Q: The target is ribosomal protein S18-alanine N-acetyltransferase from Fusobacterium.

Target sequence: MIVKLKKEYVESYEILKQIFELEKKIFLESFYSEESLIEMYNNPDIYKIYIYLEEKEVLAYLLVMDSIDCYEILKIAVDNNYRRMGHAKSLLEEIVIKEKVKKDIFLEVRESNIAAINFYKKNRFNQISIRKNYYKDNNENAIIMKLEVINE

Starting minibinder: MLEEILKLFSSEELKEAFERMVNSKGKEKDEAFIKFKELVREDKEAYVKAIKAYRKYKKEKEKQ

The predicted pose of the binder on its target:
């Protein structure tokens, strides 16, 4: 079940701790610190935290920034034991379909991360730019992708 | 009011990118936003302040 993390939610700090442990496991060099995750949690008017939760276990999470006229995906991650079960797609659909966000959604992804790029393309994202030498660990390019929300 | 928001930024490049971003639409807005993010990535505190200030600016514009 998908939960939007809010301050009144019971066990929010236990969930943040699980996210941090998954961050360390999944993103060896580019994971958010526990302090950064707590800061996001404490600033819900800017940061949105969505989790796929089963029996108090975090299986996947989506970190979003409500930015200037857009949303930015900061992280979307799935526990390695639960990959290819549609959890990432479900998290994305929570924002796009169920909440019916009226803002475009941006993200940056490593040019070498073909699997993620293909996932985003299948979910209505299009490449709009390339930023050279964006990632400082190896000077890898970033692909900038956007999901355009039609506003009327 | 935009002048007050622009004072949050440390460089003319940031001010110009932000101003272009809020005054443009479509692809030009996207390009300005991407440029702004690239310039501000080492100054996240300024970025958060800019988001809050922009929301206030938009609210005041909508009252007219």
């Amino acid at each position: 079940m998908i939960v939007k993390l809010k301050k009144e939610y019971v066990e929010s700090y236990e969930i943040l701790k699980q996210i941090f442990e998954l961050e360390k496991k999944i993103f060896l060099e580019s994971f958010y610190s526990e302090e950064s995750l707590i800061e996001m949690y404490n600033n819900p008017d800017i940061y949105k935290i969505y989790i796929y939760l089963e029996e108090k276990e975090v299986l996947a999470y989506l970190l979003v920034m409500d930015s200037i006229d857009c949303y930015e995906i900061l992280k979307i991650a799935v526990d390695n034991n639960y990959r290819r079960m549609g959890h990432a797609k479900s998290l994305l659909e929570e924002i796009v379909i169920k909440e019916k966000v009226k803002k475009d959604i941006f993200l940056e992804v490593r040019e070498s991360n073909i699997a993620a790029i293909n996932f985003y393309k299948k979910n209505r994202f299009n490449q709009i730019s390339i930023r050279k030498n964006y990632y400082k660990d190896n000077n890898e390019n970033a692909i900038i992708m956007k999901l355009e929300v039609i506003n009327e | 009011m935009l002048e007050e928001i622009l004072k949050l930024f440390s460089s003319e490049e940031l001010k110009e990118a932000f101003e272009r971003m809020v005054n443009s639409k479509g692809k030009e807005k996207d390009e300005a936003f991407i440029k702004f993010k690239e310039l501000v990535r080492e100054d996240k505190e300024a970025y958060v302040k800019a988001i809050k200030a922009y929301r206030k600016y938009k609210k005041e514009k909508e009252k007219q």

All structures and binding outcomes here are computed by a model rather than measured.

What do the binder edits Glu38Lys and Arg55Lys do in the first trial?

A: The variant scores about level with the start, which remains the running best. Lys38 in helix 3 rests against target Arg131, which glutamate only grazes. Lys55 in helix 4 keeps the salt bridge to target Asp66 but drops a hydrogen bond to the target's Asp45 backbone. Binder Lys58 also loses its bridge to target Asp69.

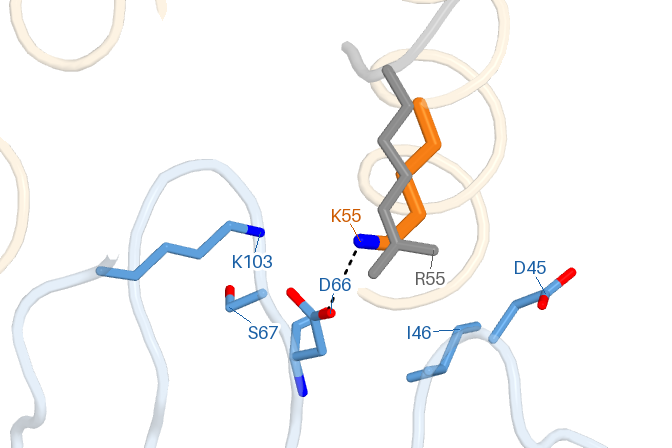
Arg55Lys, with the old side chain gray, the new one orange and target residues, including Asp45 and Asp66, blue. Each close-up shows one of several predicted models, with close polar atoms joined by dashes; a bond that most other predictions lack is treated as absent in the text.

Q: What about Ala50Glu with Tyr54Trp?

A: The calculation strongly disfavors this helix 4 pair and finds no reliable placement for the binder. Beforehand, Ala50 grazes target Ile68, while Tyr54 lies against it and hydrogen-bonds to target Asp69. A new charge and a larger ring lacking the hydroxyl may both fit poorly there.

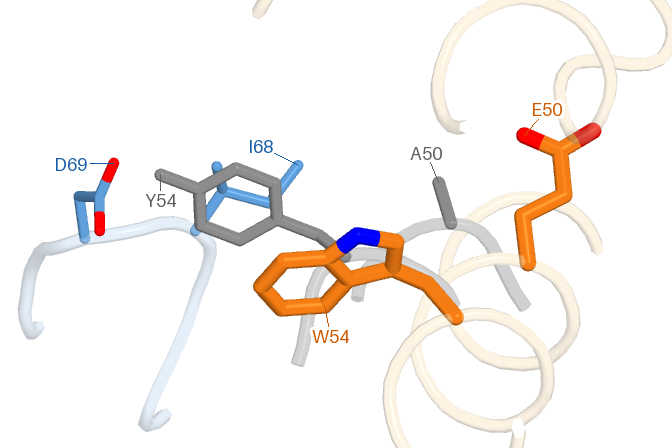
Tyr54Trp and Ala50Glu laid onto the earlier design's pose, beside target Ile68 and Asp69.

Q: How do Lys29Tyr and Ile51Val fare?

A: They come out ahead in the prediction, and both enter the running best. Position 29 in helix 3 trades a salt bridge with target Asp69 for a hydrogen bond to the target's Ile68 backbone and packing against its Cys70 and Phe106. The smaller Val51 still meets target Met65, Ser67 and Ile68, and adds Ile46. Better nonpolar packing is plausible, but neither edit can be credited alone.

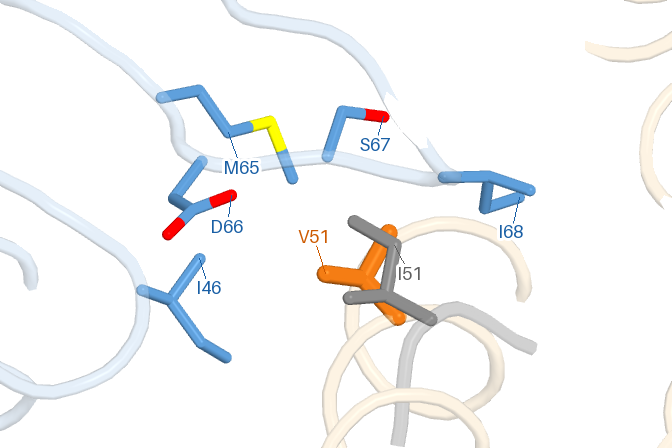
Ile51Val among target Ile46, Met65, Ser67 and Ile68.

Q: And Leu8Ile with Arg55Lys?

A: This design is expected to be a stronger binder, so both edits join the running best. Position 8 in helix 1 has no lasting target contact either way. Lys55 keeps the bridge to target Asp66 and shifts from the target's Asp45 to its Ile46 and Asp66 backbone. It also escapes the nearby positive charge of target Lys48. That may help, but Arg55Lys brings no gain in the first trial, so its context or Leu8Ile may matter.

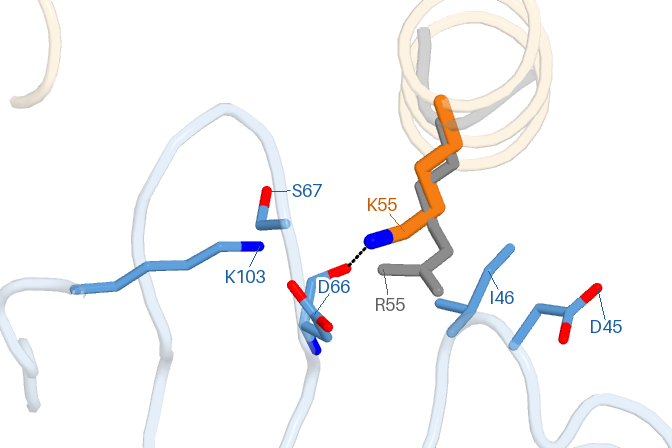
Arg55Lys near target Asp45, Ile46, Asp66 and Lys103.

Q: What happens with Val51Met and Tyr54Pro?

A: The variant scores far below the running best, with no dependable bound structure. Proline removes the ring and hydroxyl that engage target Ile68 and Asp69, and probably distorts helix 4. Methionine may also crowd the space valine fills.

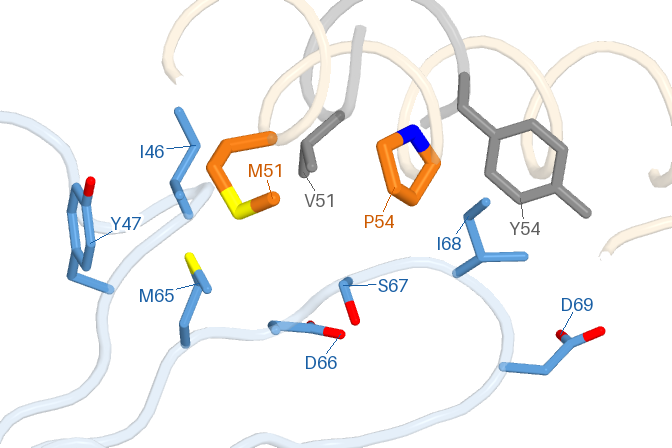
Val51Met and Tyr54Pro with target Ile46, Met65, Ile68 and Asp69.

Q: How about Lys37Gly and Val51Phe?

A: A much weaker binder is expected. Gly37 gives up the salt bridge to target Glu72 and may loosen helix 3. Phe51 retains target Met65, Ser67 and Ile68 but loses Ile46, while binder Tyr47 loses its hydrogen bond to target Ser67, perhaps because the ring displaces its neighbors.

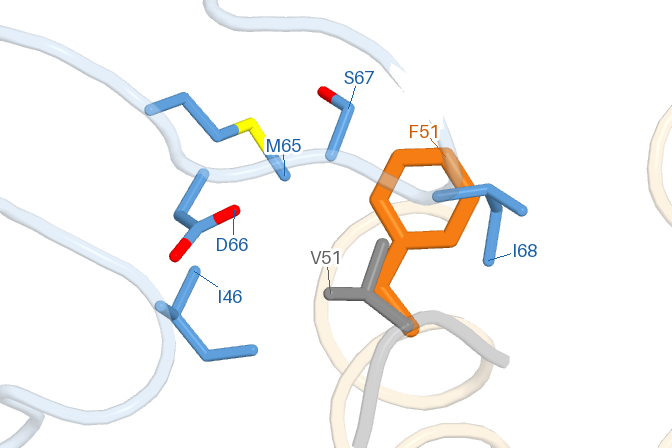
Val51Phe beside target Ile46, Met65, Ser67 and Ile68.

Q: What do Asp30Ser and Lys44Gln do?

A: The prediction is essentially a tie, and the running best stands. Ser30 in helix 3 replaces a salt bridge to target Lys146 with a hydrogen bond and stops touching target Ile128. Removing the negative charge near target Asp104 may compensate. Lys44 in helix 4 only brushes target Tyr47, so glutamine has little to lose.

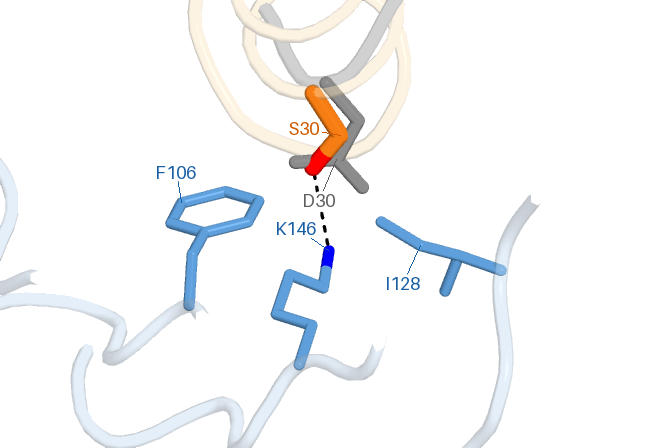
Asp30Ser with target Phe106, Ile128 and Lys146.

Q: And Phe33Val with Lys55Tyr?

A: They come out far behind in the prediction, which cannot settle on a binding arrangement. Phe33 in helix 3 covers target Cys70, Glu72 and Phe106, a span probably too wide for valine. Tyrosine cannot replace Lys55's salt bridge to target Asp66. Either loss could be responsible.

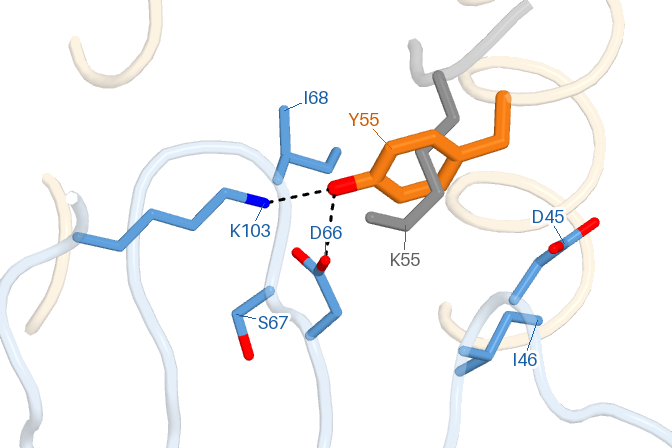
Lys55Tyr near target Ile46, Asp66 and Lys103.

Q: What follows from Phe18Met and Tyr54Leu?

A: The pair is heavily disfavored by the calculation. Position 18 in helix 2 loses its hold on target Ile68. Leu54 still reaches that residue but has no hydroxyl for target Asp69, and binder Tyr29 loses its bond to the target backbone. Nonpolar character alone seems insufficient to replace these two rings.

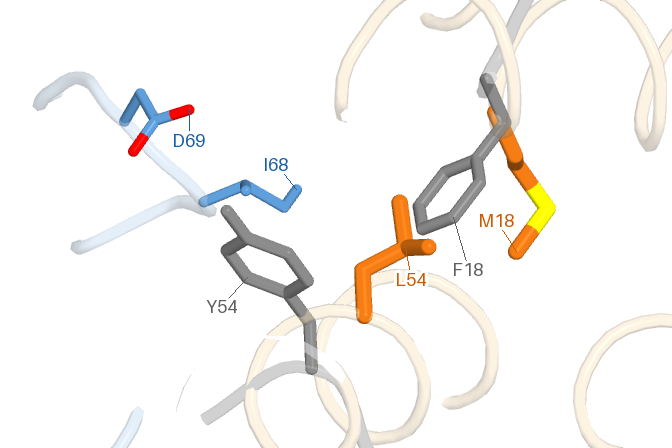
Tyr54Leu and Phe18Met beside target Ile68 and Asp69.

Q: How does Phe33Thr with Lys52Ala compare?

A: It scores far below the running best. Thr33 keeps target Phe106 but no longer reaches Cys70 or Glu72. Ala52 in helix 4 loses lysine's hydrogen bond to target Asn43 and most of its contact with target Ile46. Both shorter side chains probably leave useful surface uncovered.

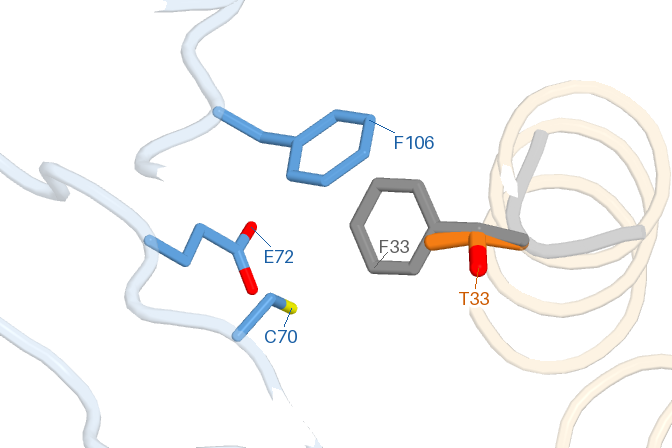
Phe33Thr with target Cys70, Glu72 and Phe106.

Q: What about Asp30Tyr and Glu38Asp?

A: This variant is expected to be a far weaker binder, even though Asp38 gains a salt bridge to target Arg131. Tyr30 still touches target Phe106, Ile128 and Lys146 but loses the charge pairing with that lysine. Its bulk may disturb other residues: binder Tyr29 leaves target Phe106, and binder Met21 leaves target Ile68.

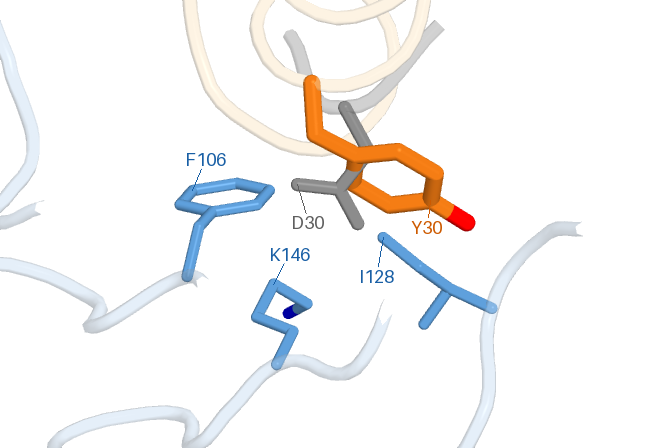
Asp30Tyr beside target Phe106, Ile128 and Lys146.

Q: And Phe18Met paired with Lys58Asn?

A: That design comes out behind in the prediction. Met18 keeps contact with target Ile68 this time, but the short, neutral Asn58 in helix 4 loses the salt bridge to target Asp69. Binder Ile34 also loses contacts with target Arg131 and Ile144. A new bridge from binder Lys59 to target Asp45 apparently cannot compensate.

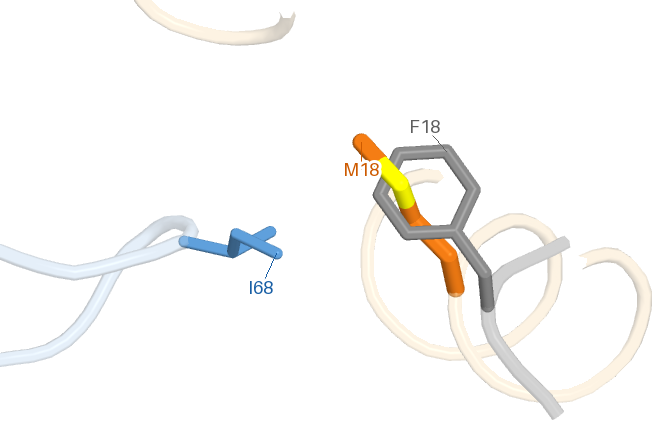
Phe18Met next to target Ile68.

Q: How do Val51Met and Tyr54Val fare?

A: The calculation disfavors them by a wide margin. Met51 loses target Met65, and Val54 keeps target Ile68 but loses Asp69. Every trial replacing Tyr54 falls sharply, which suggests that its ring and hydroxyl matter, although each carries a second edit.

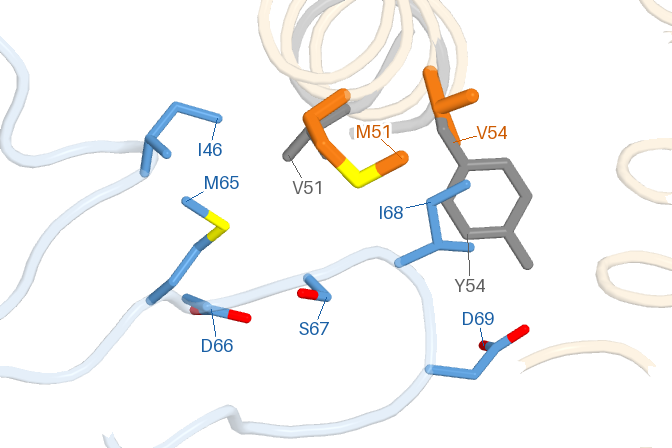
Val51Met and Tyr54Val among target Met65, Ile68 and Asp69.

Q: What happens with Lys37Ala and Lys52Thr?

A: A weaker binder is expected. Ala37 cannot pair with target Glu72, and Thr52 loses the hydrogen bond to target Asn43 while only skimming target Ile46. Both lysines seem to offer reach that these replacements lack.

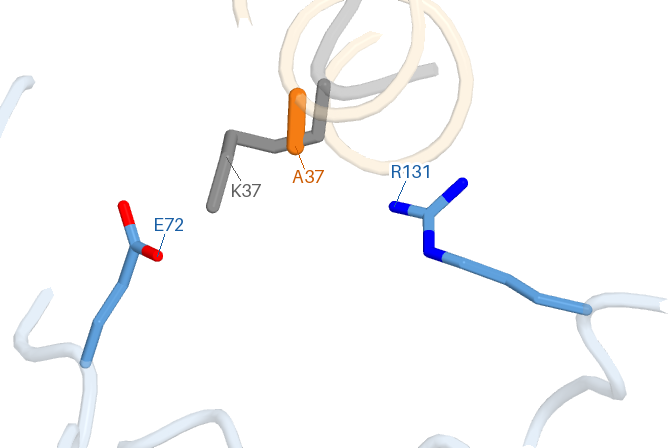
Lys37Ala with target Glu72 and Arg131.

Q: And Lys37Glu with Arg41Gly?

A: Together they score below the running best. Glu37 turns a salt bridge into likely repulsion from target Glu72 and Glu108. Gly41, also in helix 3, loses arginine's packing and hydrogen bond with target Tyr134, so the charge reversal may not be the only cause.

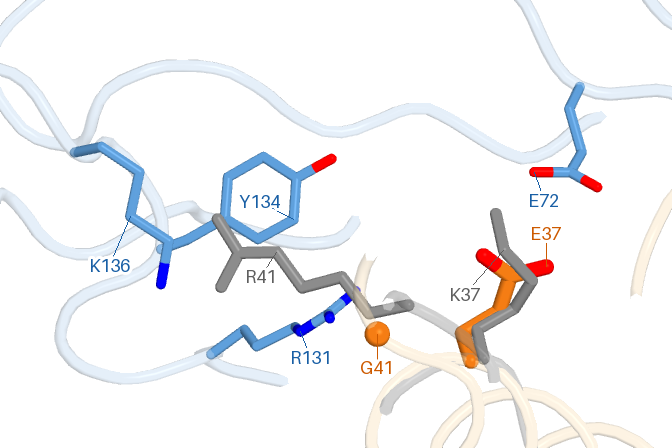
Lys37Glu and Arg41Gly near target Glu72, Arg131 and Tyr134.

Q: What do Asp30Leu and Tyr54Glu do?

A: They come out far behind in the prediction, with no trustworthy complex to inspect. Leucine cannot keep Asp30's bridge to target Lys146, and Glu54 would put a negative charge near target Asp69, where tyrosine donates a hydrogen bond.

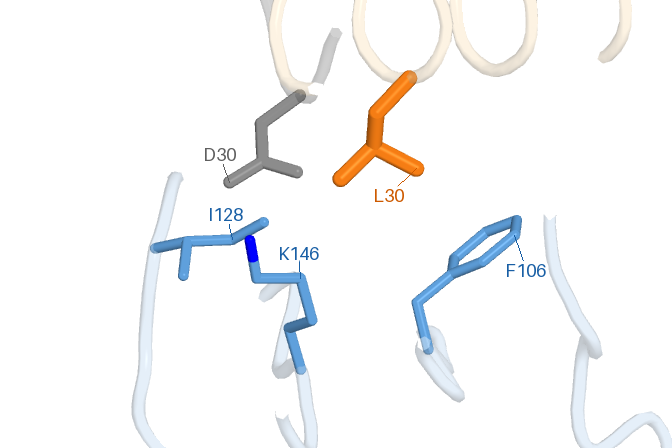
Asp30Leu with target Phe106, Ile128 and Lys146.

Q: Which design is best overall?

A: The one from the fourth trial, carrying Leu8Ile, Lys29Tyr, Ile51Val and Arg55Lys. It scores far above the start, and its interface is predicted with confidence.

Final sequence: MLEEILKIFSSEELKEAFERMVNSKGKEYDEAFIKFKELVREDKEAYVKAVKAYKKYKKEKEKQ

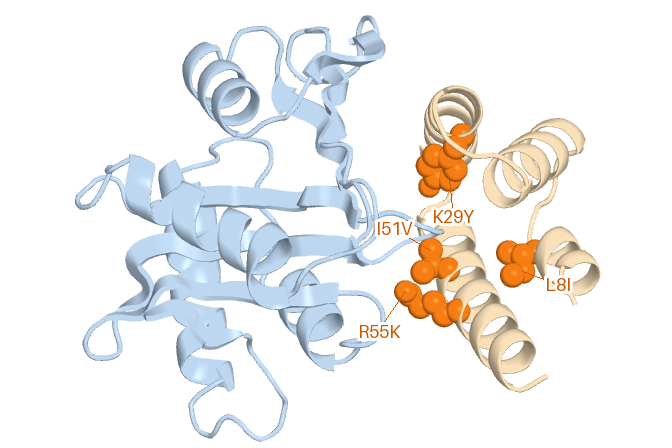
The final complex, with the target pale blue, the binder pale orange and side chains that differ from the start as orange spheres.

Q: What does this target want from a binder?

A: The predictions favor enclosing target Ile68 with nonpolar side chains: binder Phe18, Met21, Phe36, a compact Val51 and Tyr54, whose hydroxyl also reaches target Asp69. They favor aromatic rings at binder positions 29 and 33 against target Phe106. Nearby, binder Ile34 covers target Ile128 and Ile144, and binder Tyr47 hydrogen-bonds to target Ser67 and Glu72.

Around that core, they favor binder lysines at 37, 55 and 58, facing target Glu72, Asp66 and Asp69 respectively. Long polar side chains suit binder positions 41 and 52, and a small polar one suits position 30, opposite target Lys146.

Because the edits come in pairs, these preferences are inferences. The predictions argue against replacing binder Tyr54, shrinking Phe33, enlarging positions 30 or 51, or removing the positive charges that face the target's acidic residues.